Side-chain changes in a minibinder against a bacterial ArsR-type domain

A phenylalanine near the N terminus of the target, a bacterial HTH arsR-type domain-containing protein, lies in a broad nonpolar patch formed by several helices. The starting design, an 85-residue minibinder, lays its first and third helices across this patch. All structures and binding effects described here come from computation, and none has been measured.

Target: MPNYEIEEISKIFKALSDPTRFKIFLLLNDRVSCVNAIVNFLQVSQPAVSQHLKILREAGLVKIEKRGYWVHYSSNKEKVEKFFEDFPALLKLKGVEKYVQKNK

Starting binder: DIEEIEEKIDEAEENIFNIIVEAAERFEYLKENLEEAEENEEFKEAYEEFLENGKELHEKFKELLEYWEELDELEEEEAEAEANQ

That phenylalanine is target F13, and its partners are binder A23, A24, F27 and F50. Every change below is made in the binder, and each mutant is compared with the parent, the best design up to that point.

The first mutant, K31V with H58R, is predicted to improve binding. On helix 1, V31 keeps the lysine's contact with target I6 but gives up a salt bridge to target E7 and a hydrogen bond to target S10. Binder E28 also loses its bond to S10. On helix 3, R58 reaches target F84 as well as E85. Nonpolar contact may matter more here than those polar links, though neither change is isolated. Both enter the parent.

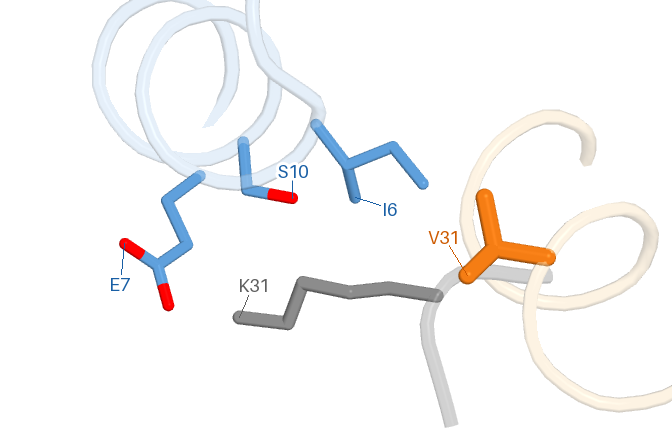
K31V beside target I6, E7 and S10, with the old side chain gray, the new one orange and target residues blue. Here and below, any dashes link polar atoms that lie close in one sampled model; the description keeps to bonds found in a majority of the models.

Y47F with E75R is inferior by the score. Both sit on helix 3. F47 retains much the same neighbors, trading target E97 for Y99. E75 forms a salt bridge with target R31, whereas R75 puts a positive charge beside it. That repulsion is a plausible cost, and the parent stays.

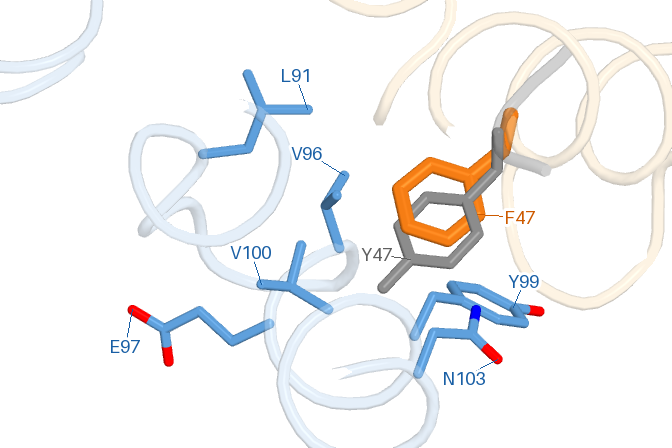
Y47F with target L91, V96, E97, Y99, V100 and N103.

A23I with F61L is expected to reduce affinity sharply, and the mutant cannot be placed reliably on the target. In the parent, A23 fits against target F13 and F87, and F61 rests on target V80 and F84. Isoleucine may crowd the first site, or leucine may underfill the second. Neither is kept.

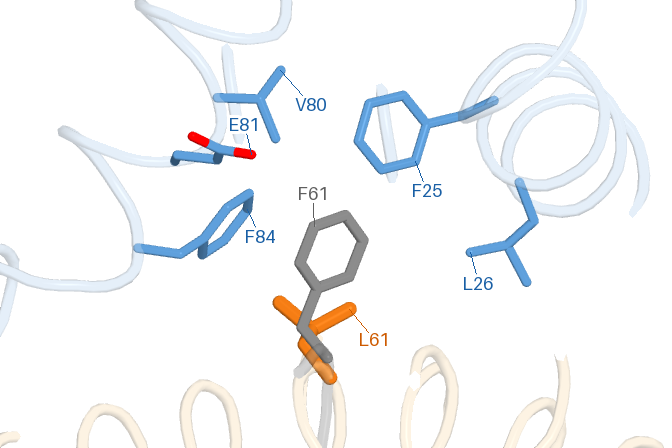
F61L with target F25, L26, V80, E81 and F84.

L34P with L65F is superior by the score. Position 34 lies in a loop, where proline is easier to accommodate than in a helix, and its contact moves from target V96 and Y99 to G95. L65 has no lasting partner, but the larger F65 reaches target N29, which may usefully extend the surface covered by helix 3. Binder I20 also gains target F84. This mutant becomes the parent.

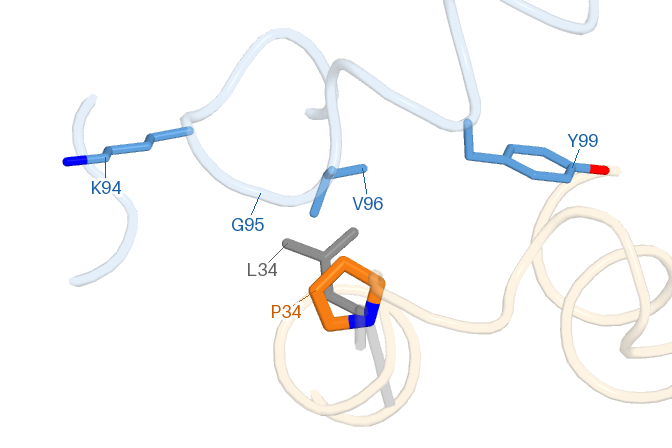
L34P with target K94, G95, V96 and Y99.

Y47R with R58H, which restores the original histidine, is expected to enhance affinity. R47 keeps target L91, presumably through its aliphatic stem, and lets go of Y99 and V100. H58 still touches target E85 but lacks the arginine's backbone hydrogen bond there and its contact with F84. These losses do not explain the gain. A better seating of helix 3 might, since binder F61 picks up target F25, V80 and E81. Both changes carry forward.

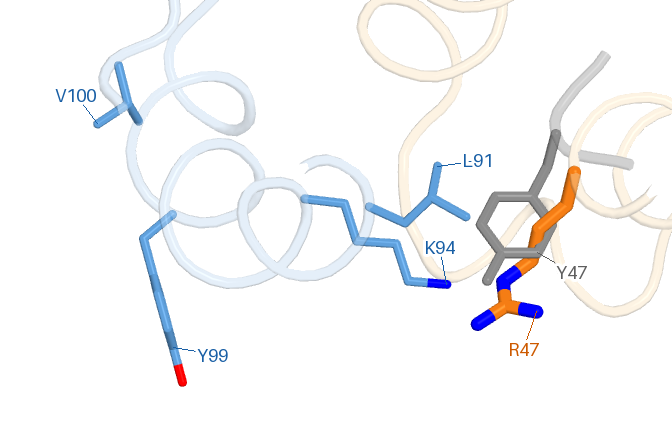
Y47R with target L91, K94, Y99 and V100.

For I20P with A24P, the prediction is severely impaired binding, with no trustworthy arrangement of the complex. The parent's I20 lies against target L16, F22 and F84, and A24 against target F13. Proline cannot donate a backbone hydrogen bond, so two of them a turn apart probably distort helix 1 where it meets the patch. The mutant is dropped.

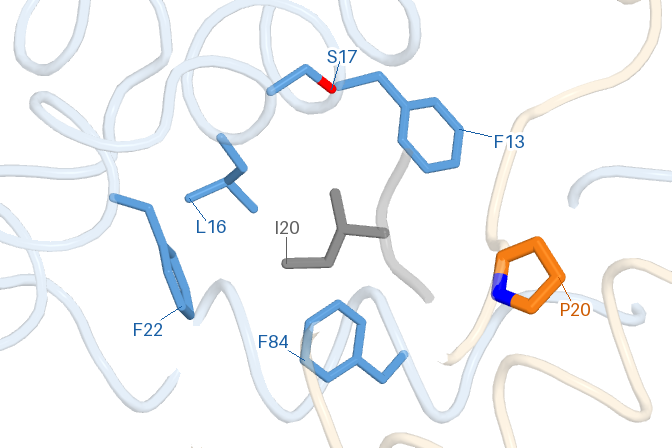
I20P laid onto the parent's pose, with target F13, L16, S17, F22 and F84.

F27Y with E36L leaves the score about level. Y27 preserves the ring's contacts with target I9, F13 and L90 and adds L91, so there seems to be room for a hydroxyl. Position 36, on helix 2, makes no persistent target contact as either residue. The parent is retained.

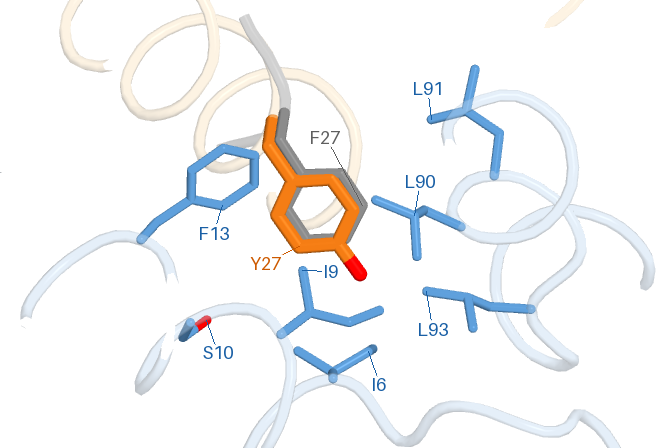
F27Y with target I6, I9, S10, F13, L90, L91 and L93.

I16W with F65Q is predicted to impair binding greatly. W16 adds target L16 and F84 to the isoleucine's contact with F22 and hydrogen-bonds to the L16 backbone, but binder I20 loses target F22 and binder E13 loses target L26. Meanwhile Q65 only grazes the target, where F65 lies against L26, N29 and K77. The bulky indole may displace its neighbors while glutamine leaves a surface uncovered. Both changes are discarded.

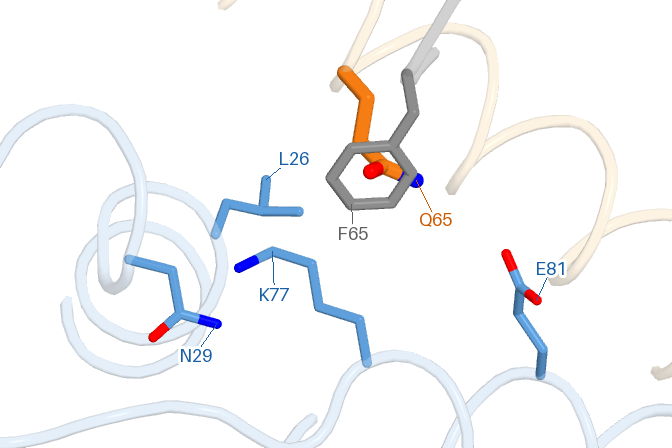
F65Q with target L26, N29, K77 and E81.

L57V with W68L, both on helix 3, is far inferior by the score. L57 spans target F84 and F87, while the shorter valine reaches only F84 and is also less favorable in a helix. W68 merely brushes target L27, and L68 meets target N29 instead. Lost packing at 57 is the likelier cause, though the tryptophan may contribute. The parent stands.

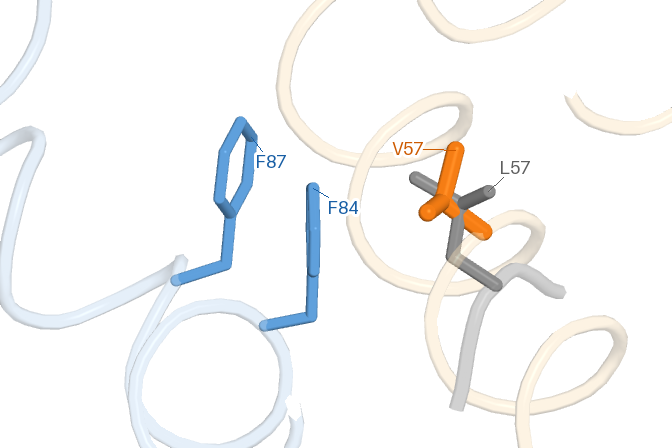
L57V with target F84 and F87.

E38A with F50I is expected to reduce affinity substantially. Position 38, on helix 2, has no stable partner before or after. F50 sits among target F13, F87, L90 and L91, and isoleucine holds only F87 and L91. The binder shifts, and its A23 and L57 come away from target F87, suggesting that the ring helps seat both helices. Neither change is adopted.

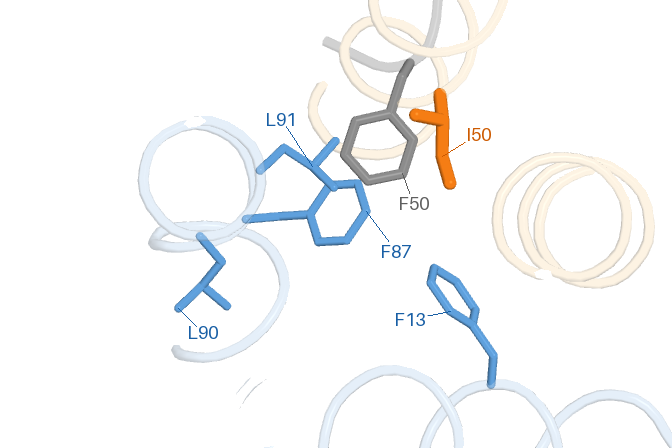
F50I with target F13, F87, L90 and L91.

F27P with E35M is much inferior by the score and yields no dependable binding geometry. Proline removes the ring that covers target I9, F13 and L90, and probably disrupts helix 1 too. E35 on helix 2 has no regular target contact to lose, so suspicion falls on the proline. The parent remains.

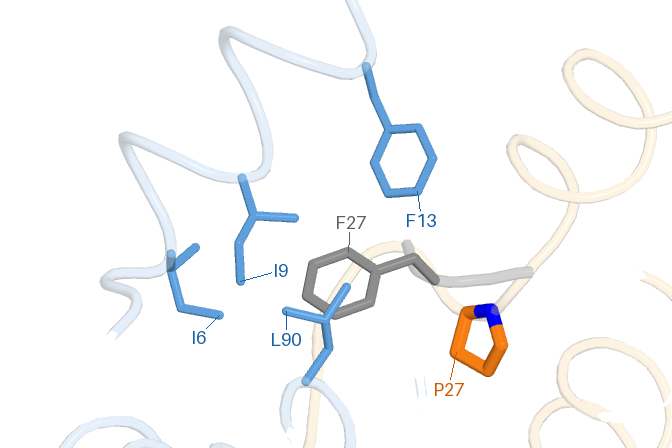
F27P laid onto the parent's pose, with target I6, I9, F13 and L90.

Pairing F27Y with F43Y has little effect on predicted binding. Y27 again keeps the phenylalanine's partners and adds target L91. On helix 3, Y43 loses what was only a glancing contact with target K94. Both hydroxyls appear tolerated without offering a benefit, and neither is taken up.

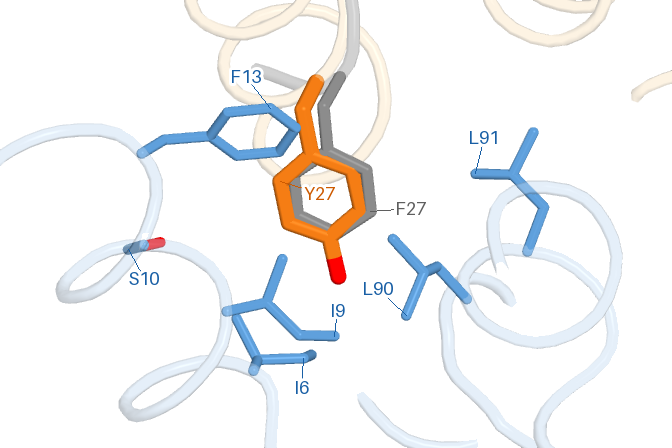
F27Y with target I6, I9, S10, F13, L90 and L91.

L51A with E75V is predicted to impair binding. L51 covers target P88 and L91, whereas alanine reaches only P88. V75 gives up the glutamate's faint contact with target R31, along with a charge that complements it. Either loss could account for the decline, and the parent is kept.

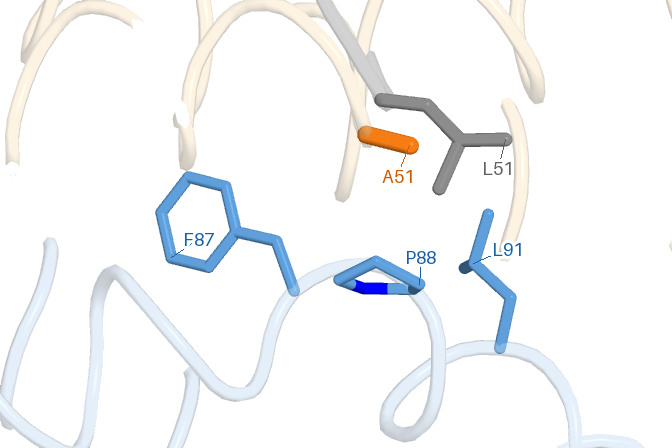
L51A with target F87, P88 and L91.

With V31P and F50Y, a large reduction in affinity is expected, and the binder's position becomes uncertain. Proline replaces the contact residue for target I6 and may strain helix 1. Tyrosine brings a hydroxyl into the nonpolar pocket of target F13, F87, L90 and L91, where it may find neither space nor a partner. The two effects cannot be separated, and both changes are rejected.

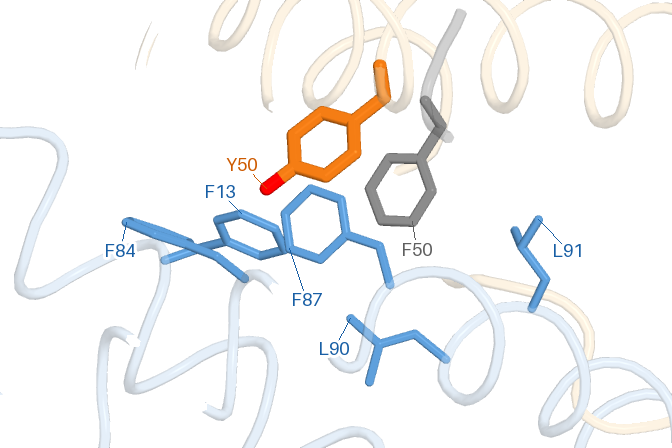
F50Y laid onto the parent's pose, with target F13, F84, F87, L90 and L91.

E13D with A24K, both on helix 1, is markedly inferior by the score. The shorter D13 touches target F22 and L26 but loses the glutamate's salt bridge to target K23. K24 adds target K14 and S17 to the alanine's contact with target F13, bringing two lysines together. Binder I20, V21 and A23 each lose a partner, as if the long side chain wedges the helix outward. The parent is unchanged.

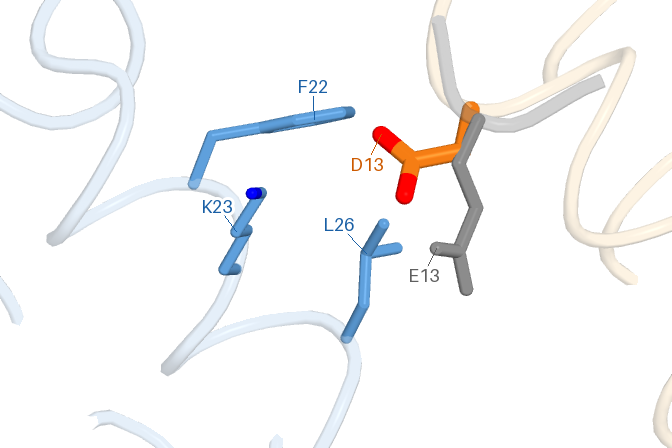
E13D with target F22, K23 and L26.

L51Y with H58R is expected to leave affinity about the same. Y51 covers target P88 and L91 as leucine does. R58 regains target F84 and the hydrogen bond to the E85 backbone, but binder F61 loses target F25 and V80, largely reversing what happened when histidine returned. Gains and losses may cancel, and the mutant is not kept.

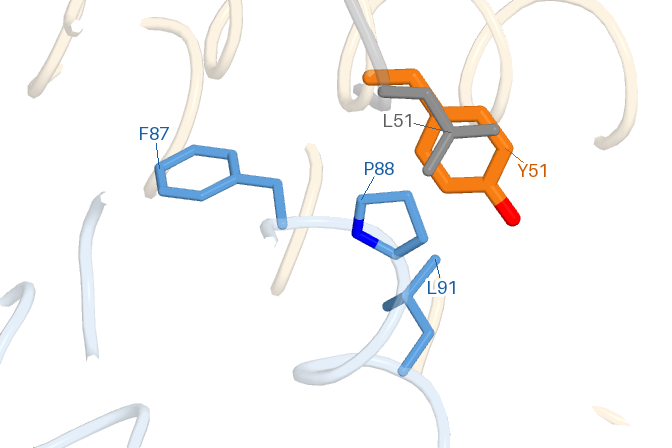
L51Y with target F87, P88 and L91.

F17E with F27Y is predicted to impair binding severely, and no credible complex emerges. In the parent, F17 on helix 1 lies across target S17, D18, P19 and F22. Glutamate removes that ring and could place a negative charge near D18. Since F27Y appears in two neutral mutants, F17E is the probable cause. The parent stays.

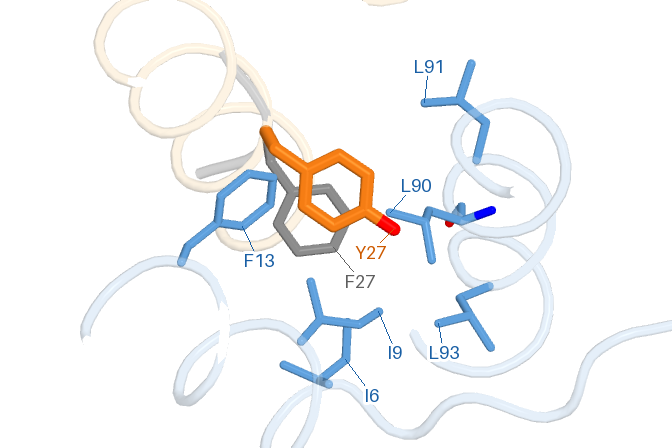
F27Y laid onto the parent's pose, with target I6, I9, F13, L90, L91 and L93.

E36R with F43Y is essentially equivalent by the score. Position 36 stays clear of the target even with its charge reversed, and Y43 again drops the marginal contact with target K94. Both positions seem peripheral, and neither change is carried forward.

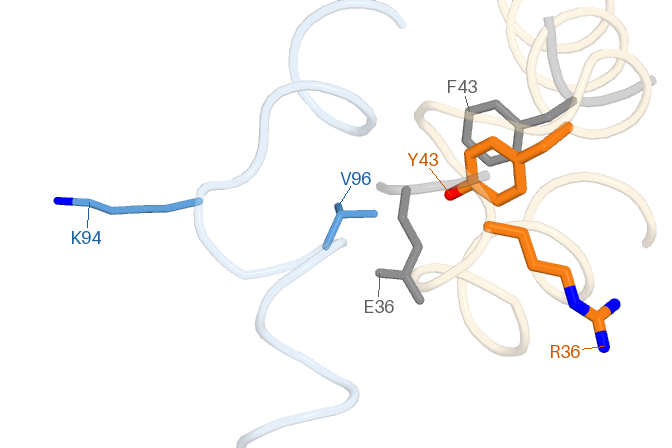
F43Y and E36R with target K94 and V96.

For E38N with F50I, the expected reduction in affinity is large. N38, like the glutamate, has no consistent target contact. I50 retains only target F87, and binder I20, A23 and R47 lose target F84, F87 and L91, respectively. Both F50I mutants also replace E38, so the effect is not isolated, but the contacts point to the missing ring. This mutant is set aside.

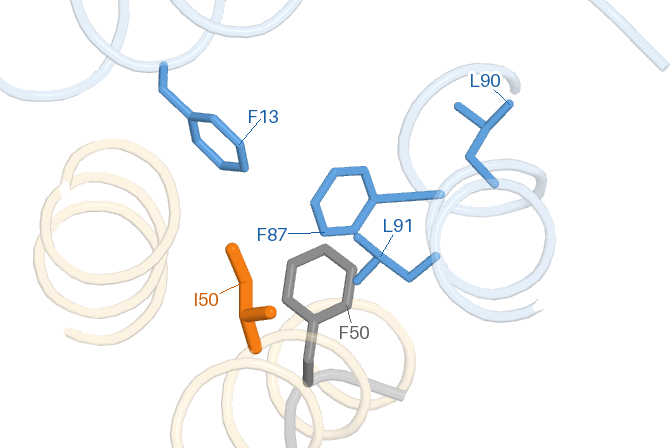
F50I with target F13, F87, L90 and L91.

The best design overall is the parent established by Y47R and R58H. It differs from the start by K31V, L34P, Y47R and L65F, is far superior by the score, and has a confidently modelled interface.

Final binder: DIEEIEEKIDEAEENIFNIIVEAAERFEYLVENPEEAEENEEFKEAREEFLENGKELHEKFKELFEYWEELDELEEEEAEAEANQ

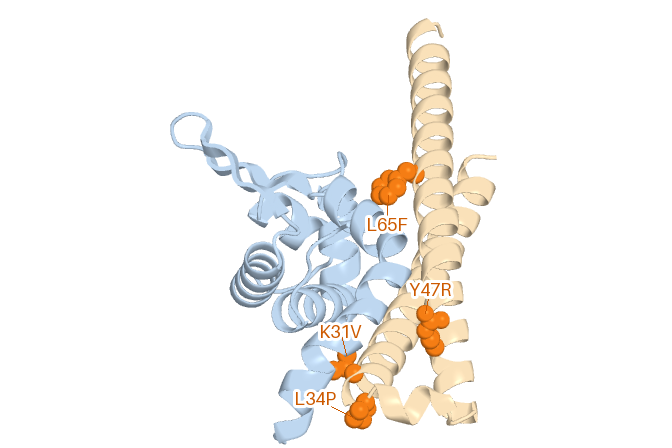
The final complex, with the target pale blue, the binder pale orange and side chains that differ from the start as orange spheres.

The predictions favor a binder that covers this target's nonpolar patch with closely fitted side chains, although the paired changes make each assignment an inference. Phenylalanine suits binder position 50, among target F13, F87, L90 and L91, and position 17, over target P19 and F22. Position 27 takes either phenylalanine or tyrosine. Along helix 3, the favored residues are leucine or tyrosine at 51, leucine at 57 to span target F84 and F87, and phenylalanines at 61 and 65 to reach toward target F25 and L26. Helix 1 fares best with isoleucines at 16 and 20 and small alanines at 23 and 24, facing target F13.

At the rim, the predictions favor valine at 31 against target I6, arginine at 47 along target L91, and acidic residues near target K23 and R31, supplied by binder E13, D72 and E75. They disfavor like charges in close approach, smaller or more polar replacements for F17 and F50, and extra bulk at 16, 23 or 24. Proline is accepted in the loop at 34, but every mutant that puts it into helix 1 loses a reliable predicted fit.